Designing a nanobody against molybdopterin synthase sulfur carrier subunit

The target is the molybdopterin synthase sulfur carrier subunit from Cyanobacteriota. The site spans a strand, the proline-rich loop after it and a neighbouring helix with charged side chains.

Target sequence: MSNSSITITVKLFAAFSEAYGVSELTLELPPETPVSEVLERSIAQYPQLEQWRDRTRFGVNLEFVSPDTILTDGDEVVLIPPVSGG

Starting nanobody (VHH) sequence: EVQLVESGGGVVQPGRSLRLSCAASGFALSNSGLHWVRQAPGKGLEWIGNIYISGYTSYNPSLKSLVTISRDDSTNTLYLQMNSLRAEDTAIYYCAKEEPEADGNIIRYYPGYWGKGTLVTVSS

Backbone model:
């Protein structure tokens, strides 16, 4: 098998941190993974998060980015849900 | 239960093209990372490529010009298109589904479910 995986850090807030039970994850992902894949894998594991799919913004290394932005090893990802009254 | 069934293998002549299928059941293909992997006789596993949940693909650089991965969500089927086949492409071809494995706040994605494979023999 190829050894070309990347390792990234994900900061979790609100419904995301509640679903995972932690405020930060480390993910090992295939190379050339787009940032939107982090959200999609979260929804696949915790389907209740689907309601946030179209309303979540992505941050990579303190910058807002498009969903197709390719991650590199060591990147820090933030899934930024909308502010809501809870 | 998760199942993956590859098909479309067989004997083909060098230079020809072949499309393999992987029929999935027990999960929606669009909810998981999926891989194609092959094993030639007497060799280790060779990763061919993957399709992300988001629909983007990534490929082994040595095979990138020869293969294309796609999926059809309506039939829950993953495909591998292979072109310009060579004798060294003779192998058992597997599709595999990623599974998350958590260790505290570290999540690793591993191919946890595999099909039985389909044999491709490239022979004149």
């Amino acid at each position: 098998m190829s050894n070309s995986s990347i390792t990234i850090t994900v900061k979790l807030f609100a419904a995301f941190s509640e679903a995972y039970g932690v405020s930060e994850l480390t993910l090992e992902l295939p190379p050339e993974t787009p940032v939107s894949e982090v959200l999609e894998r979260s929804i696949a594991q915790y389907p209740q998060l689907e309601q946030w799919r179209d309303r979540t913004r992505f941050g990579v290394n303190l910058e807002f980015v498009s969903p197709d932005t390719i991650l590199t090893d060591g990147d820090e990802v933030v899934l930024i849900p909308p502010v809501s009254g809870g | 239960e998760v199942q993956l069934v590859e098909s479309g293998g067989g004997v083909v002549q060098p230079g020809r093209s072949l499309r393999l299928s992987c029929a999935a059941s027990g999960f929606a293909l669009s909810n998981s990372g999926l891989h194609w992997v092959r094993q030639a006789p007497g060799k280790g596993l060779e990763w061919i490529g993957n399709i992300y949940i988001s629909g983007y693909t990534s490929y082994n650089p040595s095979l990138k010009s020869l293969v294309t991965i796609s999926r059809d969500d309506s039939t829950n089927t993953l495909y591998l298109q292979m072109n310009s086949l060579r004798a060294e492409d003779t192998a058992i071809y597997y599709c595999a589904k990623e599974e998350p494995e958590a260790d505290g706040n570290i999540i690793r994605y591993y191919p946890g479910y595999w099909g039985k494979g389909t044999l491709v023999t490239v022979s004149s």

All structures and binding effects here are computed, not measured. Numbering is sequential along each chain, without an antibody scheme.

Initially, the binder's CDR2 lies against the target's loop and helix, while CDR3 runs along the strand. Each trial makes substitutions in the working design, the best binder so far, and is compared with it.

Trial 1. Problem: Does Asn50Glu/Ser54Arg weaken or strengthen the predicted grip? Solution: It weakens it. In CDR2, Asn50 only grazes target Pro30, while Ser54 hydrogen-bonds to target Glu37 through both backbone and side chain. The variant cannot be placed reliably, so its contacts are unknown. Arginine may be too bulky, or the added glutamate may suit this acidic surface poorly.

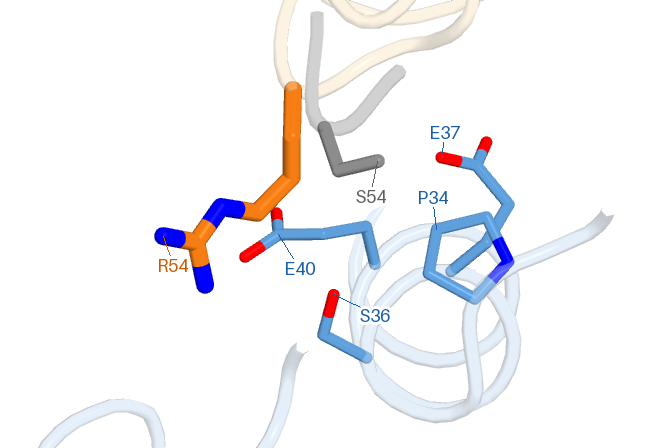
Ser54Arg near target Pro34, Ser36, Glu37 and Glu40, with the old side chain gray, the new one orange and target residues blue. The close-ups each come from a single predicted structure, whose polar contacts are dashed; the text follows the consensus of the predictions, so the two can differ.

Trial 2. Problem: Is Gly33Asp/Ser58Thr predicted to be a gain-of-affinity change? Solution: No, predicted affinity falls sharply. Gly33 in CDR1 lies just within reach of target Arg41, and Ser58 in CDR2 hydrogen-bonds to target Glu32. No dependable model of the new complex emerges. Aspartate may need room that glycine does not, but neither substitution is tested alone.

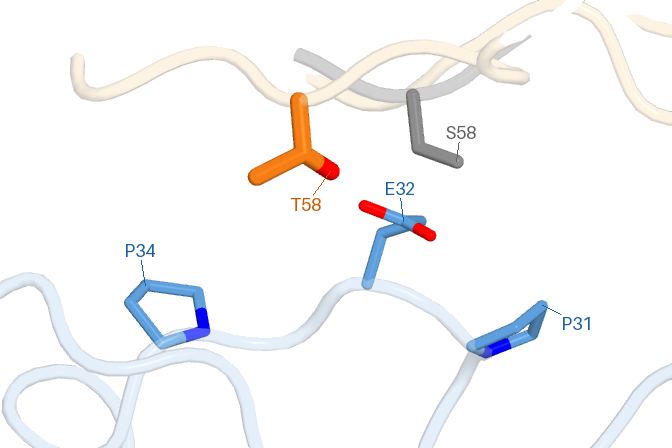
Ser58Thr beside target Pro31, Glu32 and Pro34.

Trial 3. Problem: What, in brief, is the modelled binding consequence of Arg108Asn/Tyr109Gln? Solution: Steep decline. In CDR3, Arg108 forms a salt bridge with target Glu28, and Tyr109 rests against target Leu29 and Arg41. The variant's placement is uncertain, but two neutral amides supply neither the positive charge nor the aromatic surface, which plausibly explains the loss.

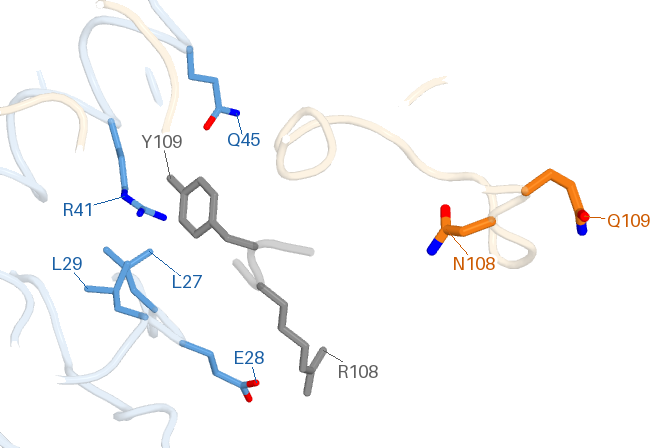
Arg108Asn/Tyr109Gln overlaid on the working design's pose, near target Glu28, Leu29 and Arg41.

Trial 4. Problem: If the working design acquires Ile107His/Tyr109Lys, which way is binding expected to move? Solution: Downward. Binder Ile107 nestles among target Tyr20, Leu25 and Leu27, and its backbone pairs with target Thr26 and Glu28. The new contacts cannot be assigned, though more polar side chains at binder positions 107 and 109 probably match the target's leucines less well.

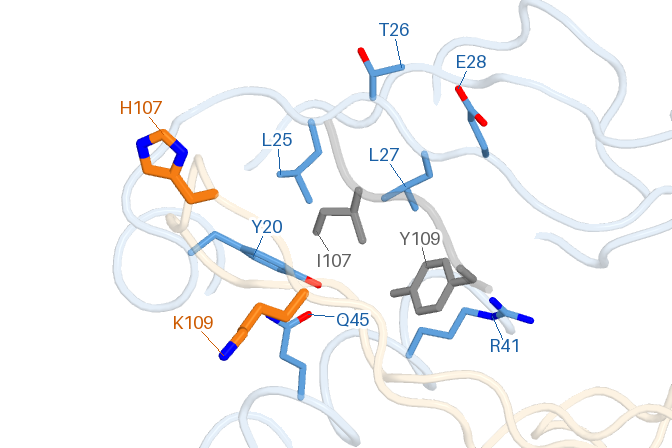
Ile107His/Tyr109Lys overlaid on the working design's pose, near target Tyr20, Leu25, Leu27 and Arg41.

Trial 5. Problem: Does Ile107Gln/Tyr109Val loosen or tighten the modelled grip? Solution: It loosens it greatly. The same two CDR3 side chains are replaced, and again no trustworthy arrangement results. Glutamine would bring an amide to a hydrophobic patch, while valine, although nonpolar, may be too short to span target Leu29 and Arg41 as tyrosine does.

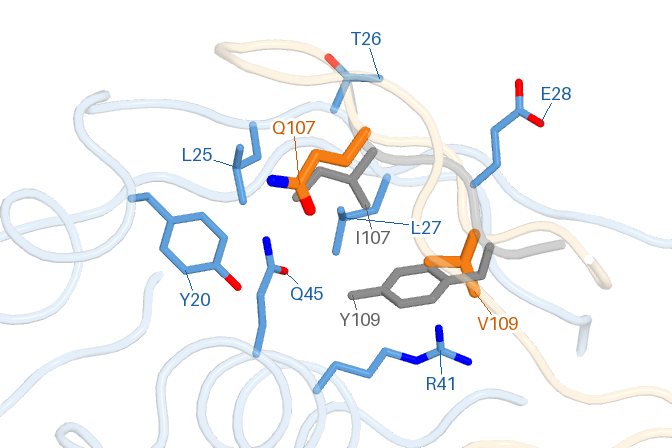
Ile107Gln/Tyr109Val with target Tyr20, Leu25, Leu27 and Arg41.

Trial 6. Problem: Does Ser58Ala/Ile106Val bring a gain in computed affinity? Solution: No, it is about the same. Binder Ala58 loses serine's hydrogen bond but still touches target Glu32, and Val106 in CDR3 leans on target Thr26 just as isoleucine does. The hydroxyl and the extra carbon both appear dispensable. The starting sequence remains the working design.

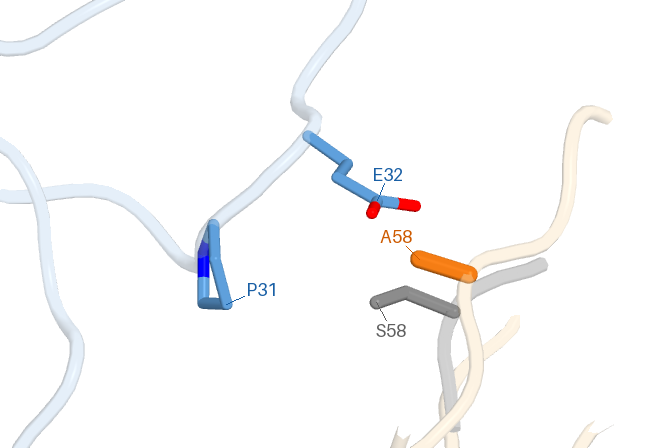
Ser58Ala beside target Pro31 and Glu32.

Trial 7. Problem: How would you sum up the predicted effect of His35Phe/Tyr109Lys on binding? Solution: Large decline. His35 in CDR1 only brushes target Pro30, and the variant has no reliable placement. Every trial replacing binder Tyr109 so far fares worse, suggesting that its ring matters, although a second substitution always accompanies it.

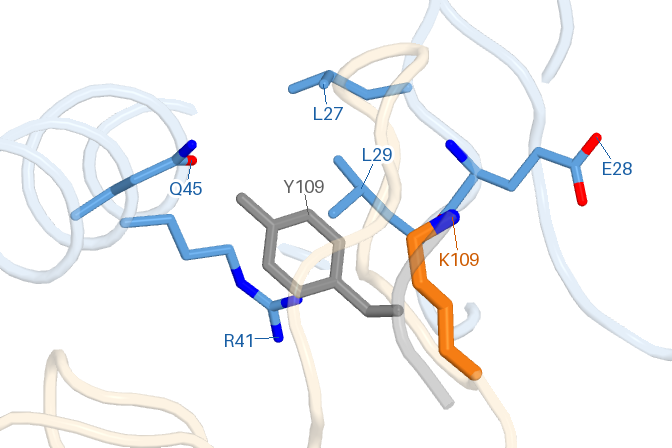
Tyr109Lys overlaid on the working design's pose, near target Leu29, Arg41 and Gln45.

Trial 8. Problem: With Asn105Thr/Arg108Asn, which direction would modelled binding take? Solution: Far downward. Asn105 in CDR3 contacts target Val22, Glu24 and Leu25 and hydrogen-bonds to the backbones of target Glu24 and Thr26. The new interface is unresolved. Disturbing these contacts, losing binder Arg108's salt bridge, or both could be responsible.

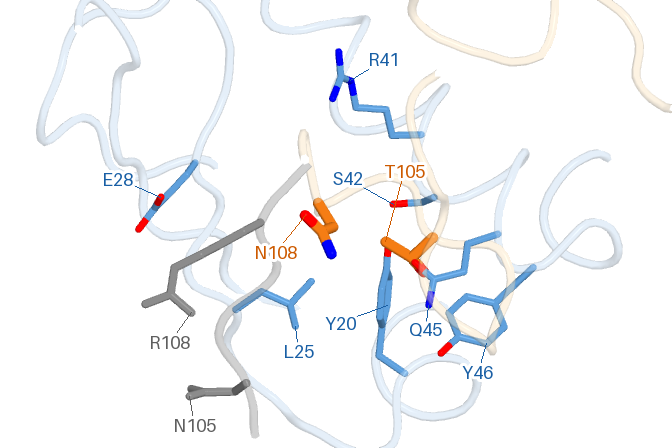
Asn105Thr/Arg108Asn overlaid on the working design's pose, near target Tyr20, Leu25, Glu28 and Arg41.

Trial 9. Problem: Does Ser54Val weaken or strengthen the predicted grip? Solution: It strengthens it. Binder Val54 gives up serine's side-chain hydrogen bond to target Glu37, keeps the backbone one, and settles against target Ser36 and Glu40. Compact packing on the helix seems worth more here than a polar bond that water can replace. Ser54Val joins the working design.

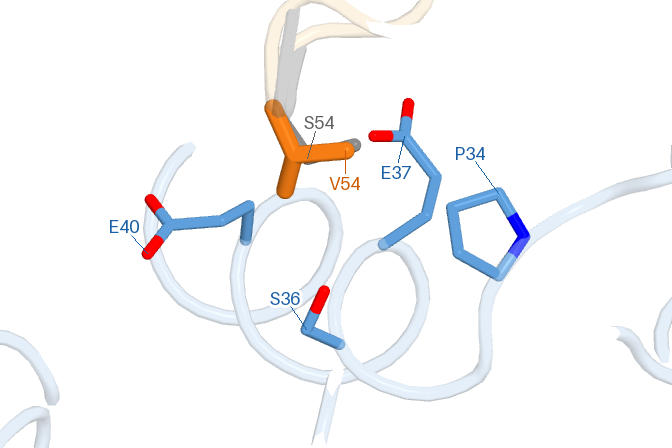
Ser54Val with target Pro34, Ser36, Glu37 and Glu40.

Trial 10. Problem: Is Ile107Phe expected to be a gain-of-affinity substitution? Solution: No, it reduces predicted affinity. Binder Phe107 retains the contacts with target Tyr20, Leu25 and Leu27, along with the backbone pairing, so the contacts do not explain the drop. A branched aliphatic side chain may simply fit better than a flat ring.

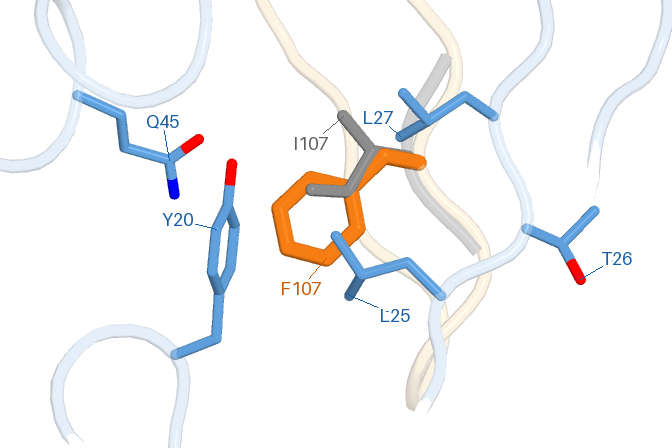
Ile107Phe among target Tyr20, Leu25 and Leu27.

Trial 11. Problem: What is the computed binding consequence of Pro100Ala? Solution: Negligible. Neither residue at this CDR3 position keeps steady contact with the target. Elsewhere, binder Asn105 picks up contact with target Val22, and binder Tyr109 adds a backbone hydrogen bond with target Glu28, without evident benefit. Proline stays.

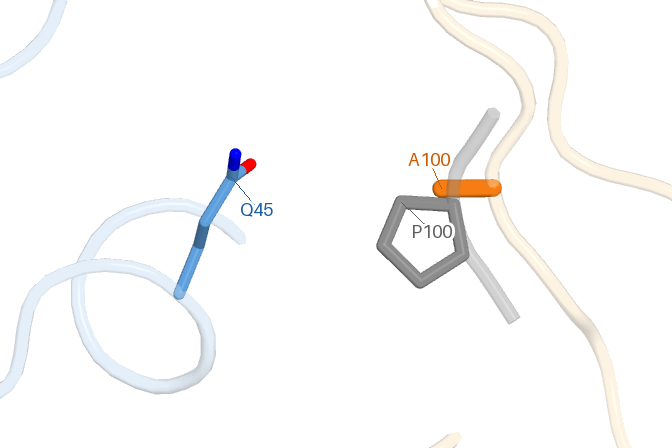
Pro100Ala with target Gln45.

Trial 12. Problem: Supposing the working design acquires Ile53His/Val54Thr, where does predicted binding go? Solution: Sharply downward. Ile53 in CDR2 lies across target Glu37, Glu40 and Arg41, and its backbone hydrogen-bonds to that same Glu37. The variant cannot be positioned with confidence. Charged side chains have nonpolar stems, which may be why this helix suits the aliphatic pair better than a more polar one.

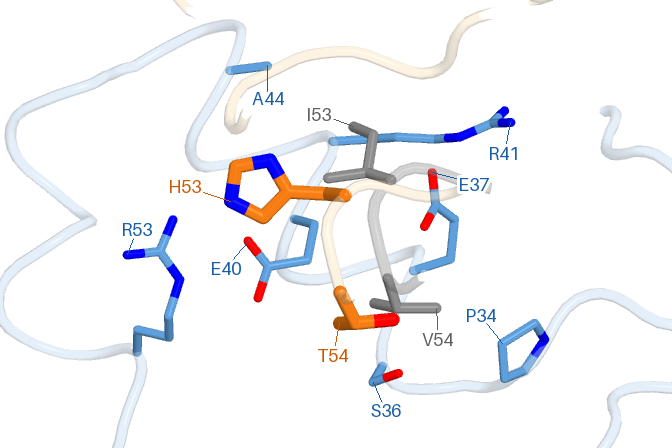
Ile53His/Val54Thr with target Ser36, Glu37, Glu40 and Arg41.

Trial 13. Problem: Does Ser58Gln/Asn105Asp loosen or tighten the modelled grip? Solution: It loosens it. Binder Gln58 touches target Pro31 and Glu32, exchanging serine's hydrogen bond for one to the Pro31 backbone. Binder Asp105 still pairs with target Thr26 but loses target Leu25 and the bond to the Glu24 backbone. Aspartate lacks asparagine's donor group and adds negative charge beside an acidic strand, a plausible cause that is not tested alone.

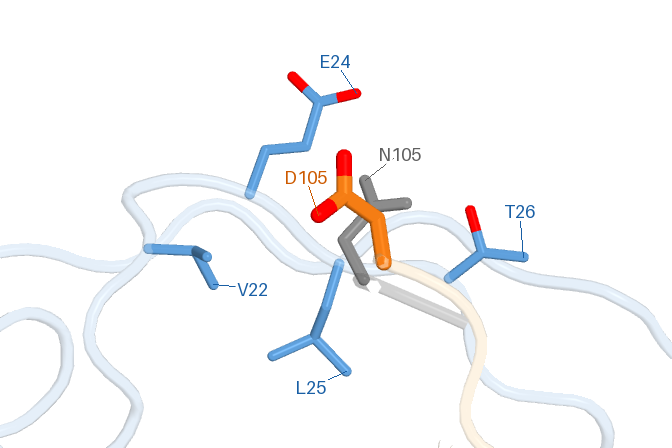
Asn105Asp beside target Val22, Glu24, Leu25 and Thr26.

Trial 14. Problem: Does Tyr52Phe/Tyr56His bring a gain in computed affinity? Solution: Yes, a large one. In CDR2, Phe52 still covers target Pro30, Glu32, Thr33, Pro34 and Glu37, but loses tyrosine's hydrogen bonds to the loop backbone. Binder His56 keeps target Pro34, leaves target Asp68 and gains a hydrogen bond to the backbone of target Glu32, a residue that binder Ser58 now also presses against. Histidine may take over part of the lost hydroxyl's role, though the credit belongs to the pair. Both are carried forward.

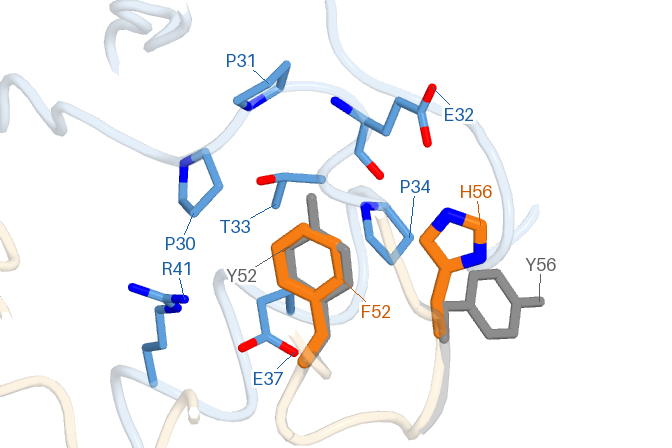
Tyr52Phe/Tyr56His with target Pro30 through Pro34 and Glu37.

Trial 15. Problem: What, in brief, is the modelled binding consequence of Val54Trp? Solution: Steep decline. Binder Trp54 keeps target Pro34, Ser36 and the backbone bond to target Glu37, but leaves target Glu40 for Pro67 and Asp68. The large indole probably cannot sit where valine does, and its new contacts do not appear to compensate.

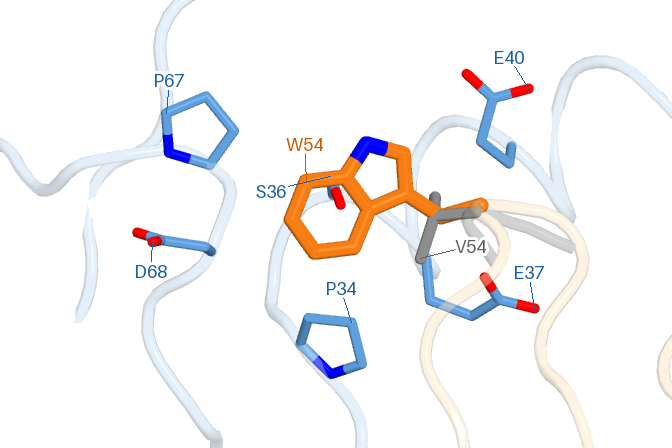
Val54Trp with target Ser36, Glu40, Pro67 and Asp68.

Trial 16. Problem: If the working design acquires Ser58Ala/Pro111Leu, which way is binding expected to move? Solution: Upward. Binder Ala58 stays against target Glu32 without the hydrogen bond. In CDR3, Pro111 has no lasting target contact, whereas Leu111 reaches target Met1. Given the flat result with Ser58Ala in trial 6, this hydrophobic contact may be what helps, but neither substitution is isolated. Both are kept.

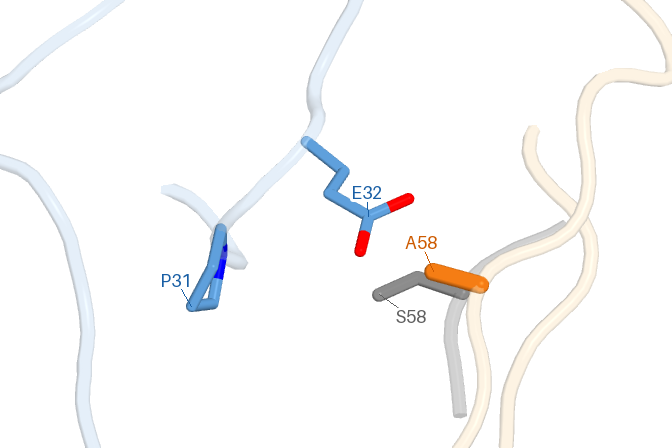
Ser58Ala next to target Pro31 and Glu32.

The best design overall carries Tyr52Phe/Ser54Val/Tyr56His/Ser58Ala/Pro111Leu. It is predicted to bind far better than the start, with a confidently modelled interface.

Final sequence: EVQLVESGGGVVQPGRSLRLSCAASGFALSNSGLHWVRQAPGKGLEWIGNIFIVGHTAYNPSLKSLVTISRDDSTNTLYLQMNSLRAEDTAIYYCAKEEPEADGNIIRYYLGYWGKGTLVTVSS

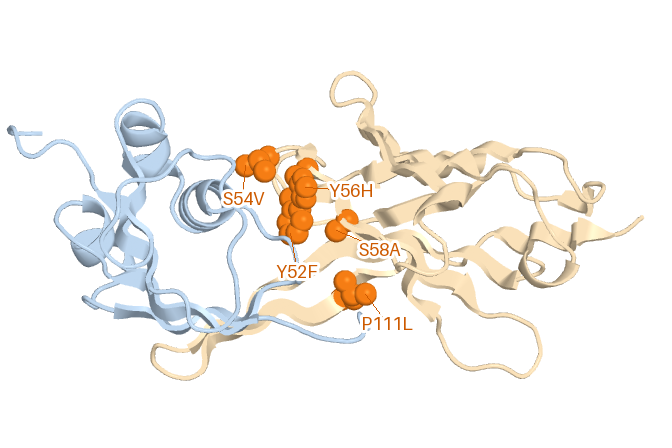
The final complex, with the target pale blue, the binder pale orange and side chains that differ from the start as orange spheres.

Along the target's strand, the predictions favor preserving CDR3: backbone pairing through Asn105 and Ile107, a branched aliphatic side chain at 107, positive Arg108 opposite target Glu28, and aromatic Tyr109 over target Leu29 and Arg41. Of these positions, only 107 is tested alone. Binder Glu98, never varied, keeps a salt bridge with target Arg41, and nonpolar Leu111 joins framework Trp47 and Trp114 around target Met1.

On the loop and helix, the predictions favor a CDR2 with Phe52 and His56 together, supplying a ring and a hydrogen bond, plus aliphatic Ile53 and Val54 and a small residue at 58. They disfavor bulk at 54, phenylalanine at 107, and paired changes that make 53 and 54 more polar or remove Asn105, Arg108 or Tyr109. Close fit appears to count for more than keeping every hydrogen bond.